Side-chain changes in a minibinder against a nuclear transport factor 2 family protein

The target is a bacterial nuclear transport factor 2 family protein.

Target sequence: MASAVDLWHQCVENASLNPEMMTEDVVFHSPYVYTPIKGKINVSRYLEAAGMVFLNSNFRYIEEIIGDKQACLVFEVTINDLYVNGVDYLIWNDQQKLTEIRVFIRPFEALNEIKKFMVKYL

Starting binder sequence: GRKRRARERANRLLARYRQSTDPDEKEDIRFDLWLIVLQLDPTGAQYRRFGSLLRELGAAGNDPGRVDAAARELEEWFAEALA

All structures and binding effects described here are computed, and none has been measured.

Round 1 makes the change Trp34→Phe in helix 2 of the starting binder, our initial working design, and affinity for the target will probably decrease. Tryptophan lies against the target's Tyr46, Ala49, Met118 and Leu122, whereas phenylalanine reaches only Tyr46 and Leu122. The smaller ring seems unable to span this hydrophobic patch, and Trp34 stays.

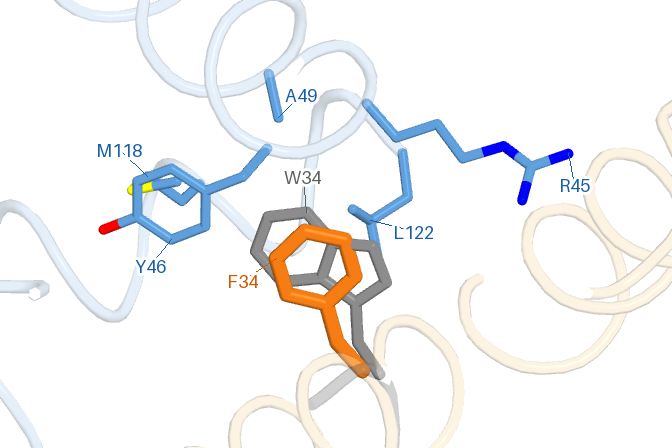
Trp34→Phe is shown with the old side chain in gray, the new one in orange, and target residues Arg45, Tyr46, Ala49, Met118 and Leu122 in blue. These views use one predicted model apiece and draw its polar contacts as dashes; the text follows the consensus of the predictions, so the two can differ.

With Glu27→Val in round 2, the modelled association with the target seems to improve. In helix 2, the glutamate rests against the target's Lys116, and valine extends that contact to Lys115 and Val119. Lysine has a long hydrocarbon stem beneath its charge, which may explain why a small nonpolar neighbor suits it. Val27 joins the working design.

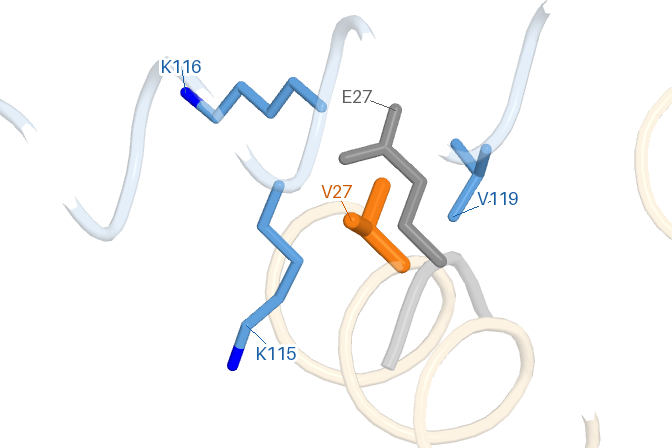
Glu27→Val is shown with target residues Lys115, Lys116 and Val119.

In round 3, the Leu35→Lys variant is predicted to perform far worse than the working design. This helix 2 leucine touches the target's Val33 and Tyr46. The variant cannot be placed reliably on the target, so its contacts are unknown, but burying a charge against those residues would plausibly be costly. Leu35 is kept.

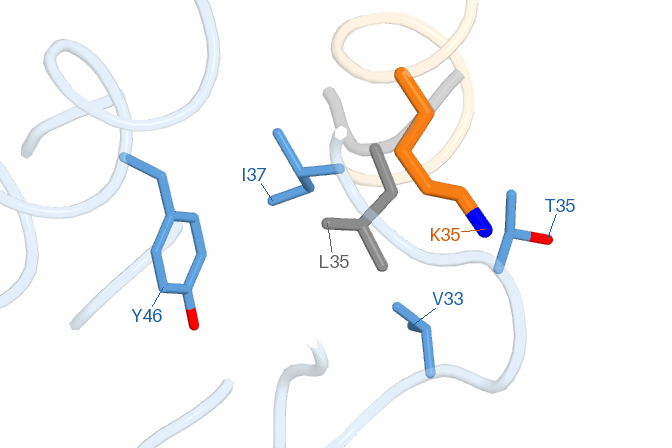
Leu35→Lys is shown with target residues Val33, Thr35, Ile37 and Tyr46.

With Trp34→Val in place for round 4, computed binding falls sharply. No dependable model of the complex emerges. Valine is smaller still than phenylalanine, so both results suggest that hydrophobicity alone is insufficient here: the side chain needs the breadth to reach the target's Ala49 and Met118 as well as Tyr46 and Leu122. The tryptophan remains.

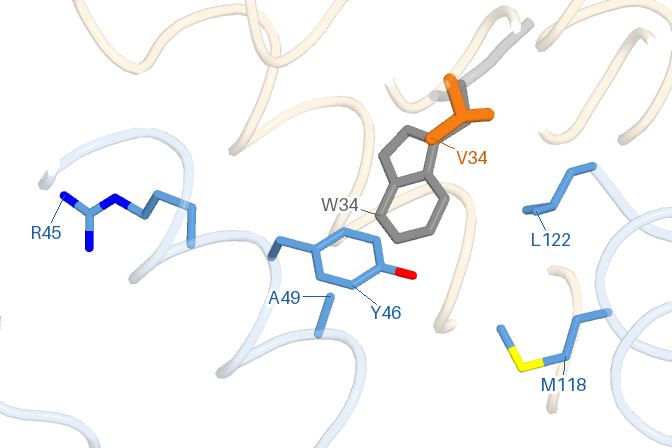
Trp34→Val is shown with target residues Arg45, Tyr46, Ala49, Met118 and Leu122.

After Leu38→Asn in round 5, the binder is expected to hold the target much more loosely than the working design does. Near the end of helix 2, leucine nestles among the target's Ile37, Asn42, Arg45 and Tyr46. Asparagine keeps only the contact and backbone hydrogen bond with Asn42. Nearby packing also shifts, with the binder's Phe31 and Trp34 both losing the target's Met118. A polar amide apparently cannot replace this nonpolar bulk, and Leu38 stays.

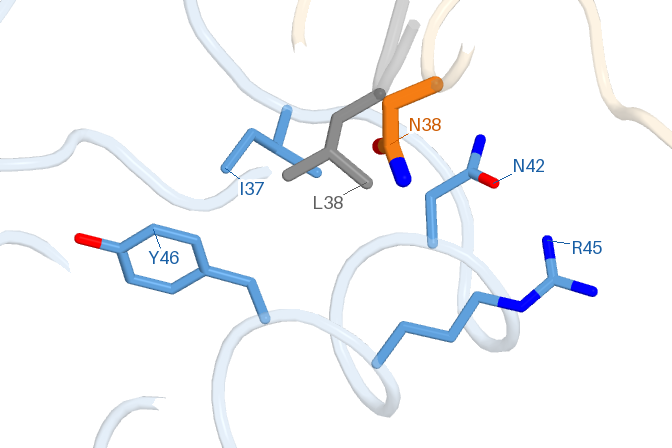
Leu38→Asn is shown with target residues Ile37, Asn42, Arg45 and Tyr46.

According to the prediction for round 6, Phe31→Glu makes the binder far worse at holding the target. From the middle of helix 2, the ring meets the target's Tyr32, Lys115, Met118 and Val119. Glutamate yields no trustworthy bound arrangement. It probably suits this largely nonpolar surface poorly, even with a lysine nearby, and the change is dropped.

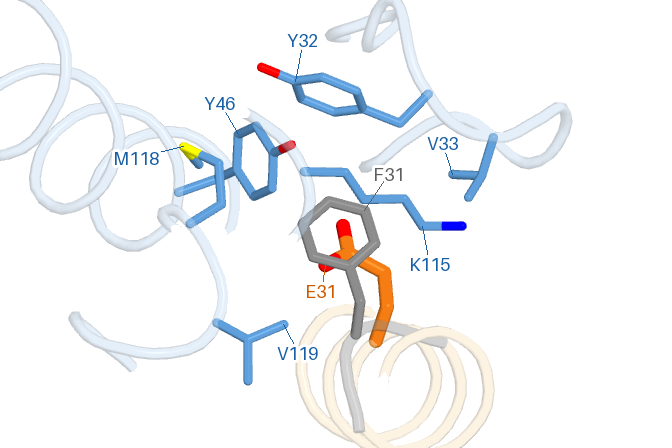
Phe31→Glu is shown with target residues including Tyr32, Lys115, Met118 and Val119.

Round 7 tries Pro42→Phe, and predicted affinity stays about where it was. In the binder's loop between helices 2 and 3, either residue only grazes the target's Arg45, so the larger ring seems to find little to lean on. The binder's Gln39 gains a hydrogen bond to the backbone of target Thr35, without evident benefit. The working design is unchanged.

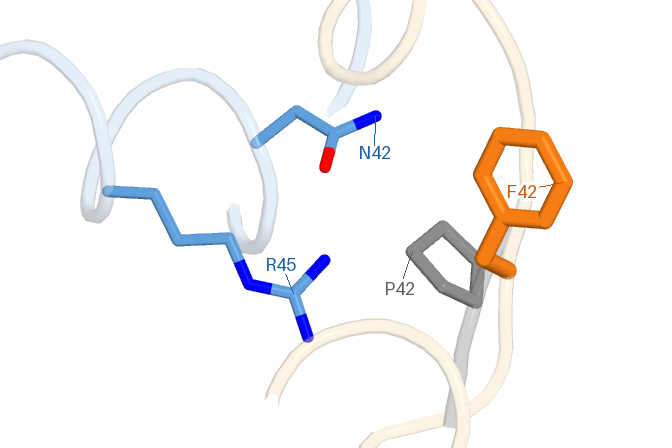
Pro42→Phe is shown with target residues Asn42 and Arg45.

With Arg30→Ile in round 8, the modelled association seems to deteriorate. This helix 2 arginine only brushes the target's Val119, while isoleucine settles against it. The contacts therefore do not explain the loss, a reminder that closer packing need not mean a better design. Arg30 is retained.

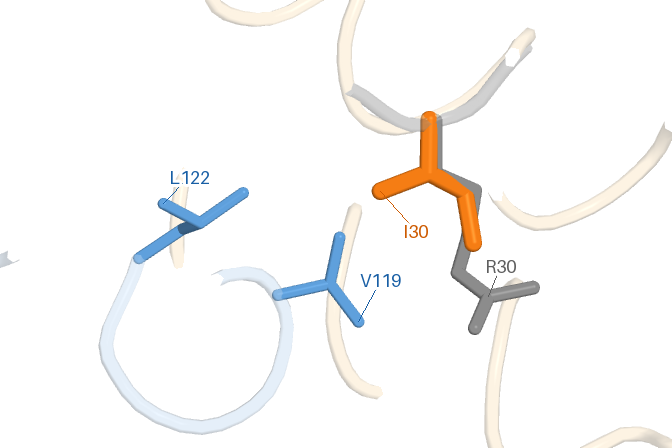
Arg30→Ile is shown with target residues Val119 and Leu122.

Round 9 combines Arg30→Gly and Gln39→Lys, and the variant is predicted to perform far worse than the working design. These helix 2 positions lose, respectively, a light touch on target Val119 and packing against target Thr35. The binder's Trp34 also slips away from the target's Ala49 and Met118. Glycine may loosen the helix, and lysine may fit poorly, but their effects cannot be separated. Neither is kept.

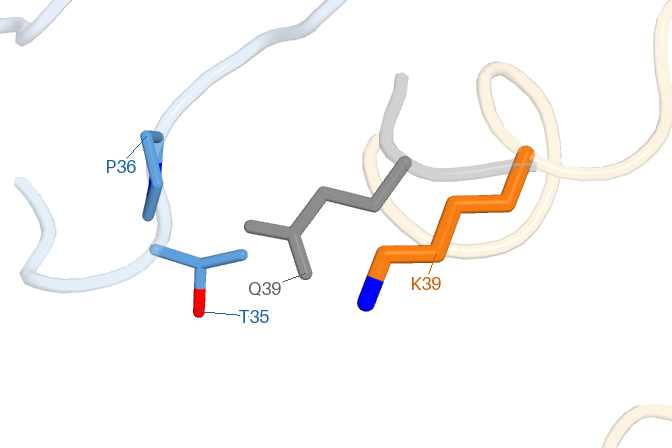
Gln39→Lys is shown with target residues Thr35 and Pro36.

With Tyr47→Ala in place for round 10, computed binding falls steeply. The tyrosine, in helix 3, lies against the target's Arg45, and the alanine variant has no reliable placement. Aromatic rings pair well with arginine's stem and flat, charged head, so the likely cost is a supporting surface that a methyl group cannot supply. Tyr47 stays.

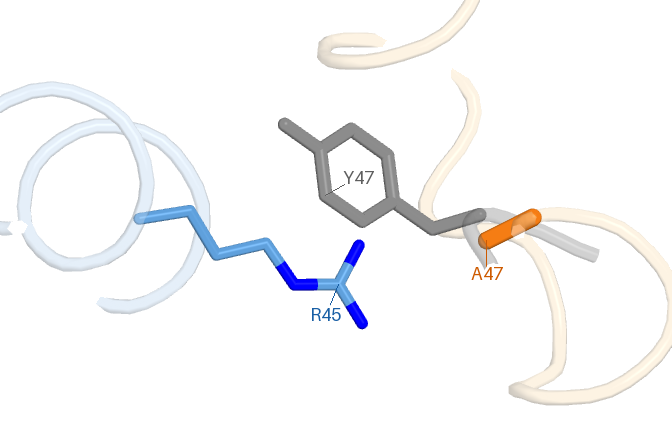
Tyr47→Ala is shown with target residue Arg45.

After Gln39→Met and Arg55→Met in round 11, the binder is expected to grip the target far more loosely than the working design does. Met39 still touches target Thr35, as glutamine does. In helix 3, Met55 loses arginine's hydrogen bond to the backbone of target Leu122 and makes no lasting contact. That bond is a plausible cause, although neither change is tested alone. Both are set aside.

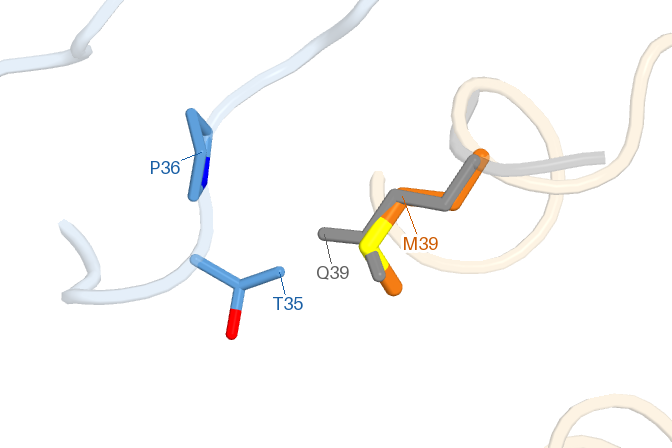
Gln39→Met is shown with target residues Thr35 and Pro36.

According to the prediction for round 12, Phe31→His with Leu54→Lys makes the binder much worse at holding the target. Histidine forms a hydrogen bond with the target's Tyr32 and reaches Leu122, but gives up Met118 and Val119. In helix 3, Lys54 trades leucine's packing on target Leu122 for hydrogen bonds to the backbone of Val119 and Leu122. The new polar bonds seemingly fail to repay the lost nonpolar contact, though neither change can be singled out. The pair is dropped.

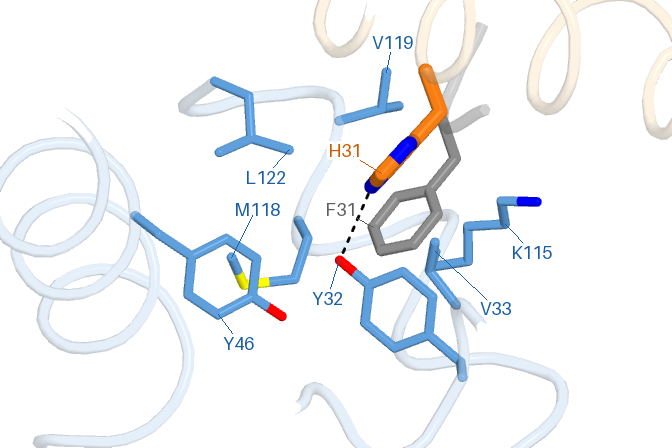
Phe31→His is shown with target residues including Tyr32, Lys115, Met118, Val119 and Leu122.

Round 13 brings Leu40→Phe, and affinity is predicted to increase. In the loop after helix 2, both residues make the same backbone hydrogen bond to the target's Asn42, so the contacts leave the gain unexplained. The ring might steady the binder's own loop, but that is conjecture. Phe40 is carried forward alongside Val27.

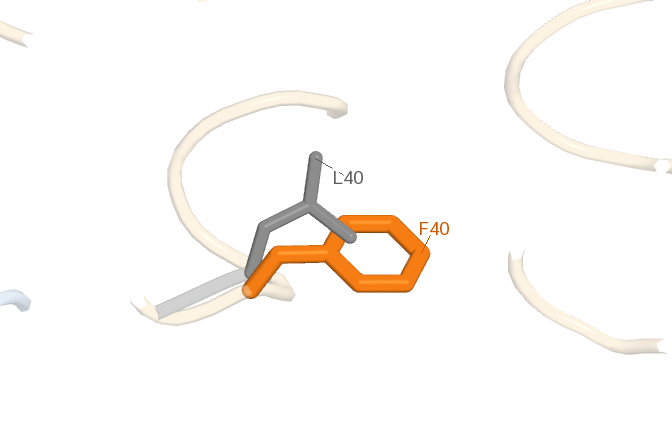
Leu40→Phe is shown, with no target residue close enough to draw.

With Phe31→Val in round 14, the modelled association seems to deteriorate greatly. Valine keeps the target's Lys115 and Val119 but falls short of Tyr32 and Met118. Taken with the glutamate and histidine variants, this suggests that the position needs a side chain both large and nonpolar. Phe31 remains.

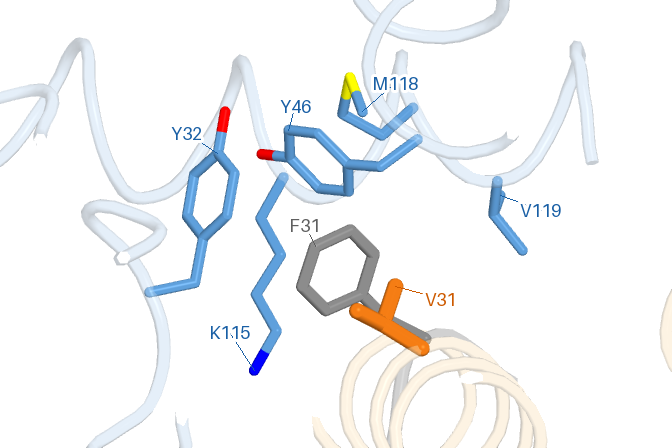
Phe31→Val is shown with target residues Tyr32, Tyr46, Lys115, Met118 and Val119.

In round 15, the Asp28→Trp variant is computed to perform far worse than the working design. The helix 2 aspartate forms a salt bridge with the target's Lys115. Tryptophan instead leans on Lys115 and Tyr32, while the binder's Val27 loses target Val119. Added bulk appears to be a poor exchange for the charge pair, and Asp28 is kept.

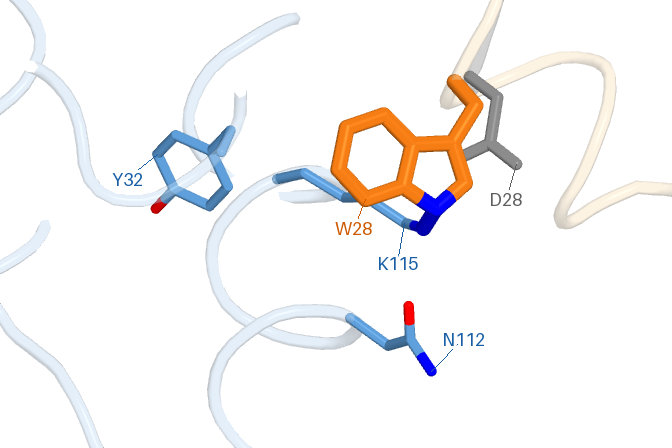
Asp28→Trp is shown with target residues Tyr32, Asn112 and Lys115.

With Phe40→Asn in place for round 16, predicted binding falls. The backbone hydrogen bond to target Asn42, present with both leucine and phenylalanine, disappears, although the binder's Gln39 gains one to the backbone of target Thr35. A bulky hydrophobic side chain may help position this loop without itself touching the target. Phe40 stays.

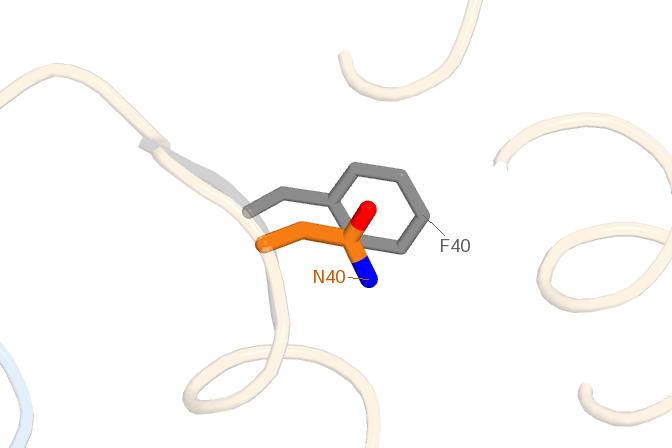
Phe40→Asn is shown, with no target residue near enough to include.

After Pro42→Thr and Gly51→Leu in round 17, the binder is expected to hold the target more tightly than the working design does. Where proline only skims the target's Arg45, threonine forms hydrogen bonds with it, including through the backbone, and the binder's Thr43 adds a backbone bond too. In helix 3, Leu51 rests against target Leu122, which glycine hardly reaches. The binder's Arg55 gains packing there as Leu54 loses it. Either change could account for the improvement, and both enter the working design.

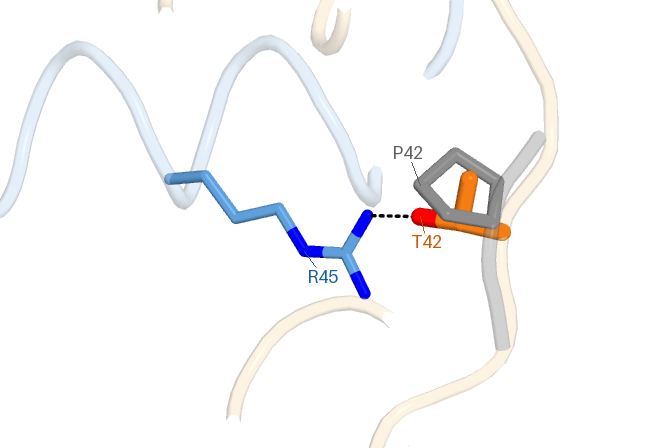
Pro42→Thr is shown with target residue Arg45.

According to the prediction for round 18, Ala10→Val makes the binder no better or worse at holding the target. Neither side chain has a persistent target contact from this position in helix 1, which probably explains the indifference. Ala10 is retained.

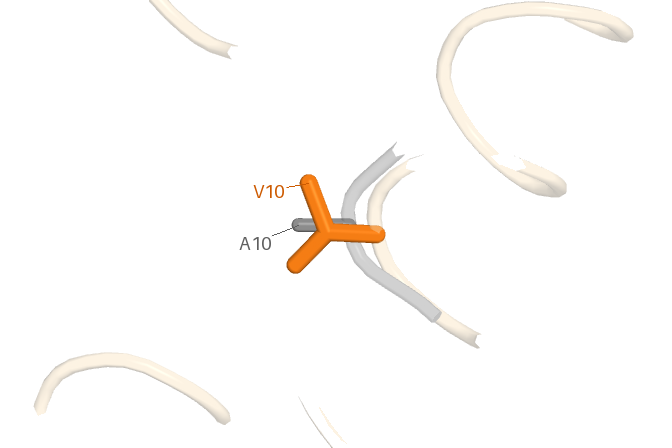
Ala10→Val is shown, with no target residue close enough to draw.

The best design in the series carries Glu27→Val, Leu40→Phe, Pro42→Thr and Gly51→Leu. It is predicted to bind far better than the starting binder, and its interface is modelled with confidence.

Final binder sequence: GRKRRARERANRLLARYRQSTDPDEKVDIRFDLWLIVLQFDTTGAQYRRFLSLLRELGAAGNDPGRVDAAARELEEWFAEALA

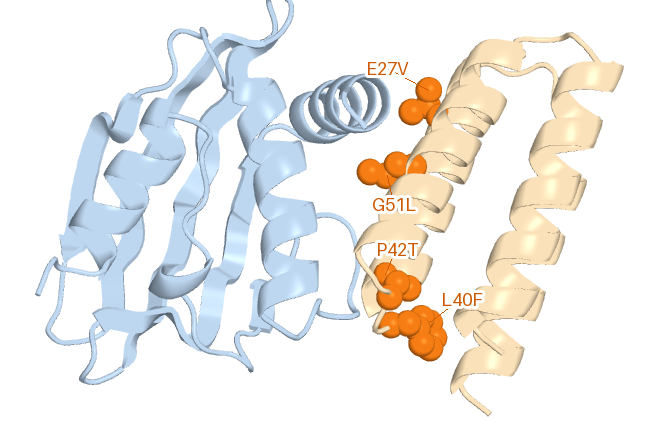
The whole final complex is shown with the target in pale blue, the binder in pale orange, and the side chains that differ from the start as orange spheres.

Against this target, the predictions favor a hydrophobic face on binder helix 2. Large aromatic rings at Phe31 and Trp34 cover the target's Tyr32, Tyr46, Met118 and their neighbors, while Leu35 and Leu38 extend the packing toward target Val33 and Ile37. Beside the target's Lys115 and Lys116, they favor a compact nonpolar residue at binder position 27 and an acidic one at 28.

Beyond that helix, the predictions favor a bulky hydrophobic residue at binder position 40 and an aromatic Tyr47 against target Arg45. They also favor hydrogen-bonding Thr42 and nonpolar Leu51 as a pair, with arginine retained at 30 and, less certainly, at 55. The changes to avoid are shrinking the aromatic side chains, putting polar or charged groups into the hydrophobic face, and trading the Asp28 salt bridge for bulk.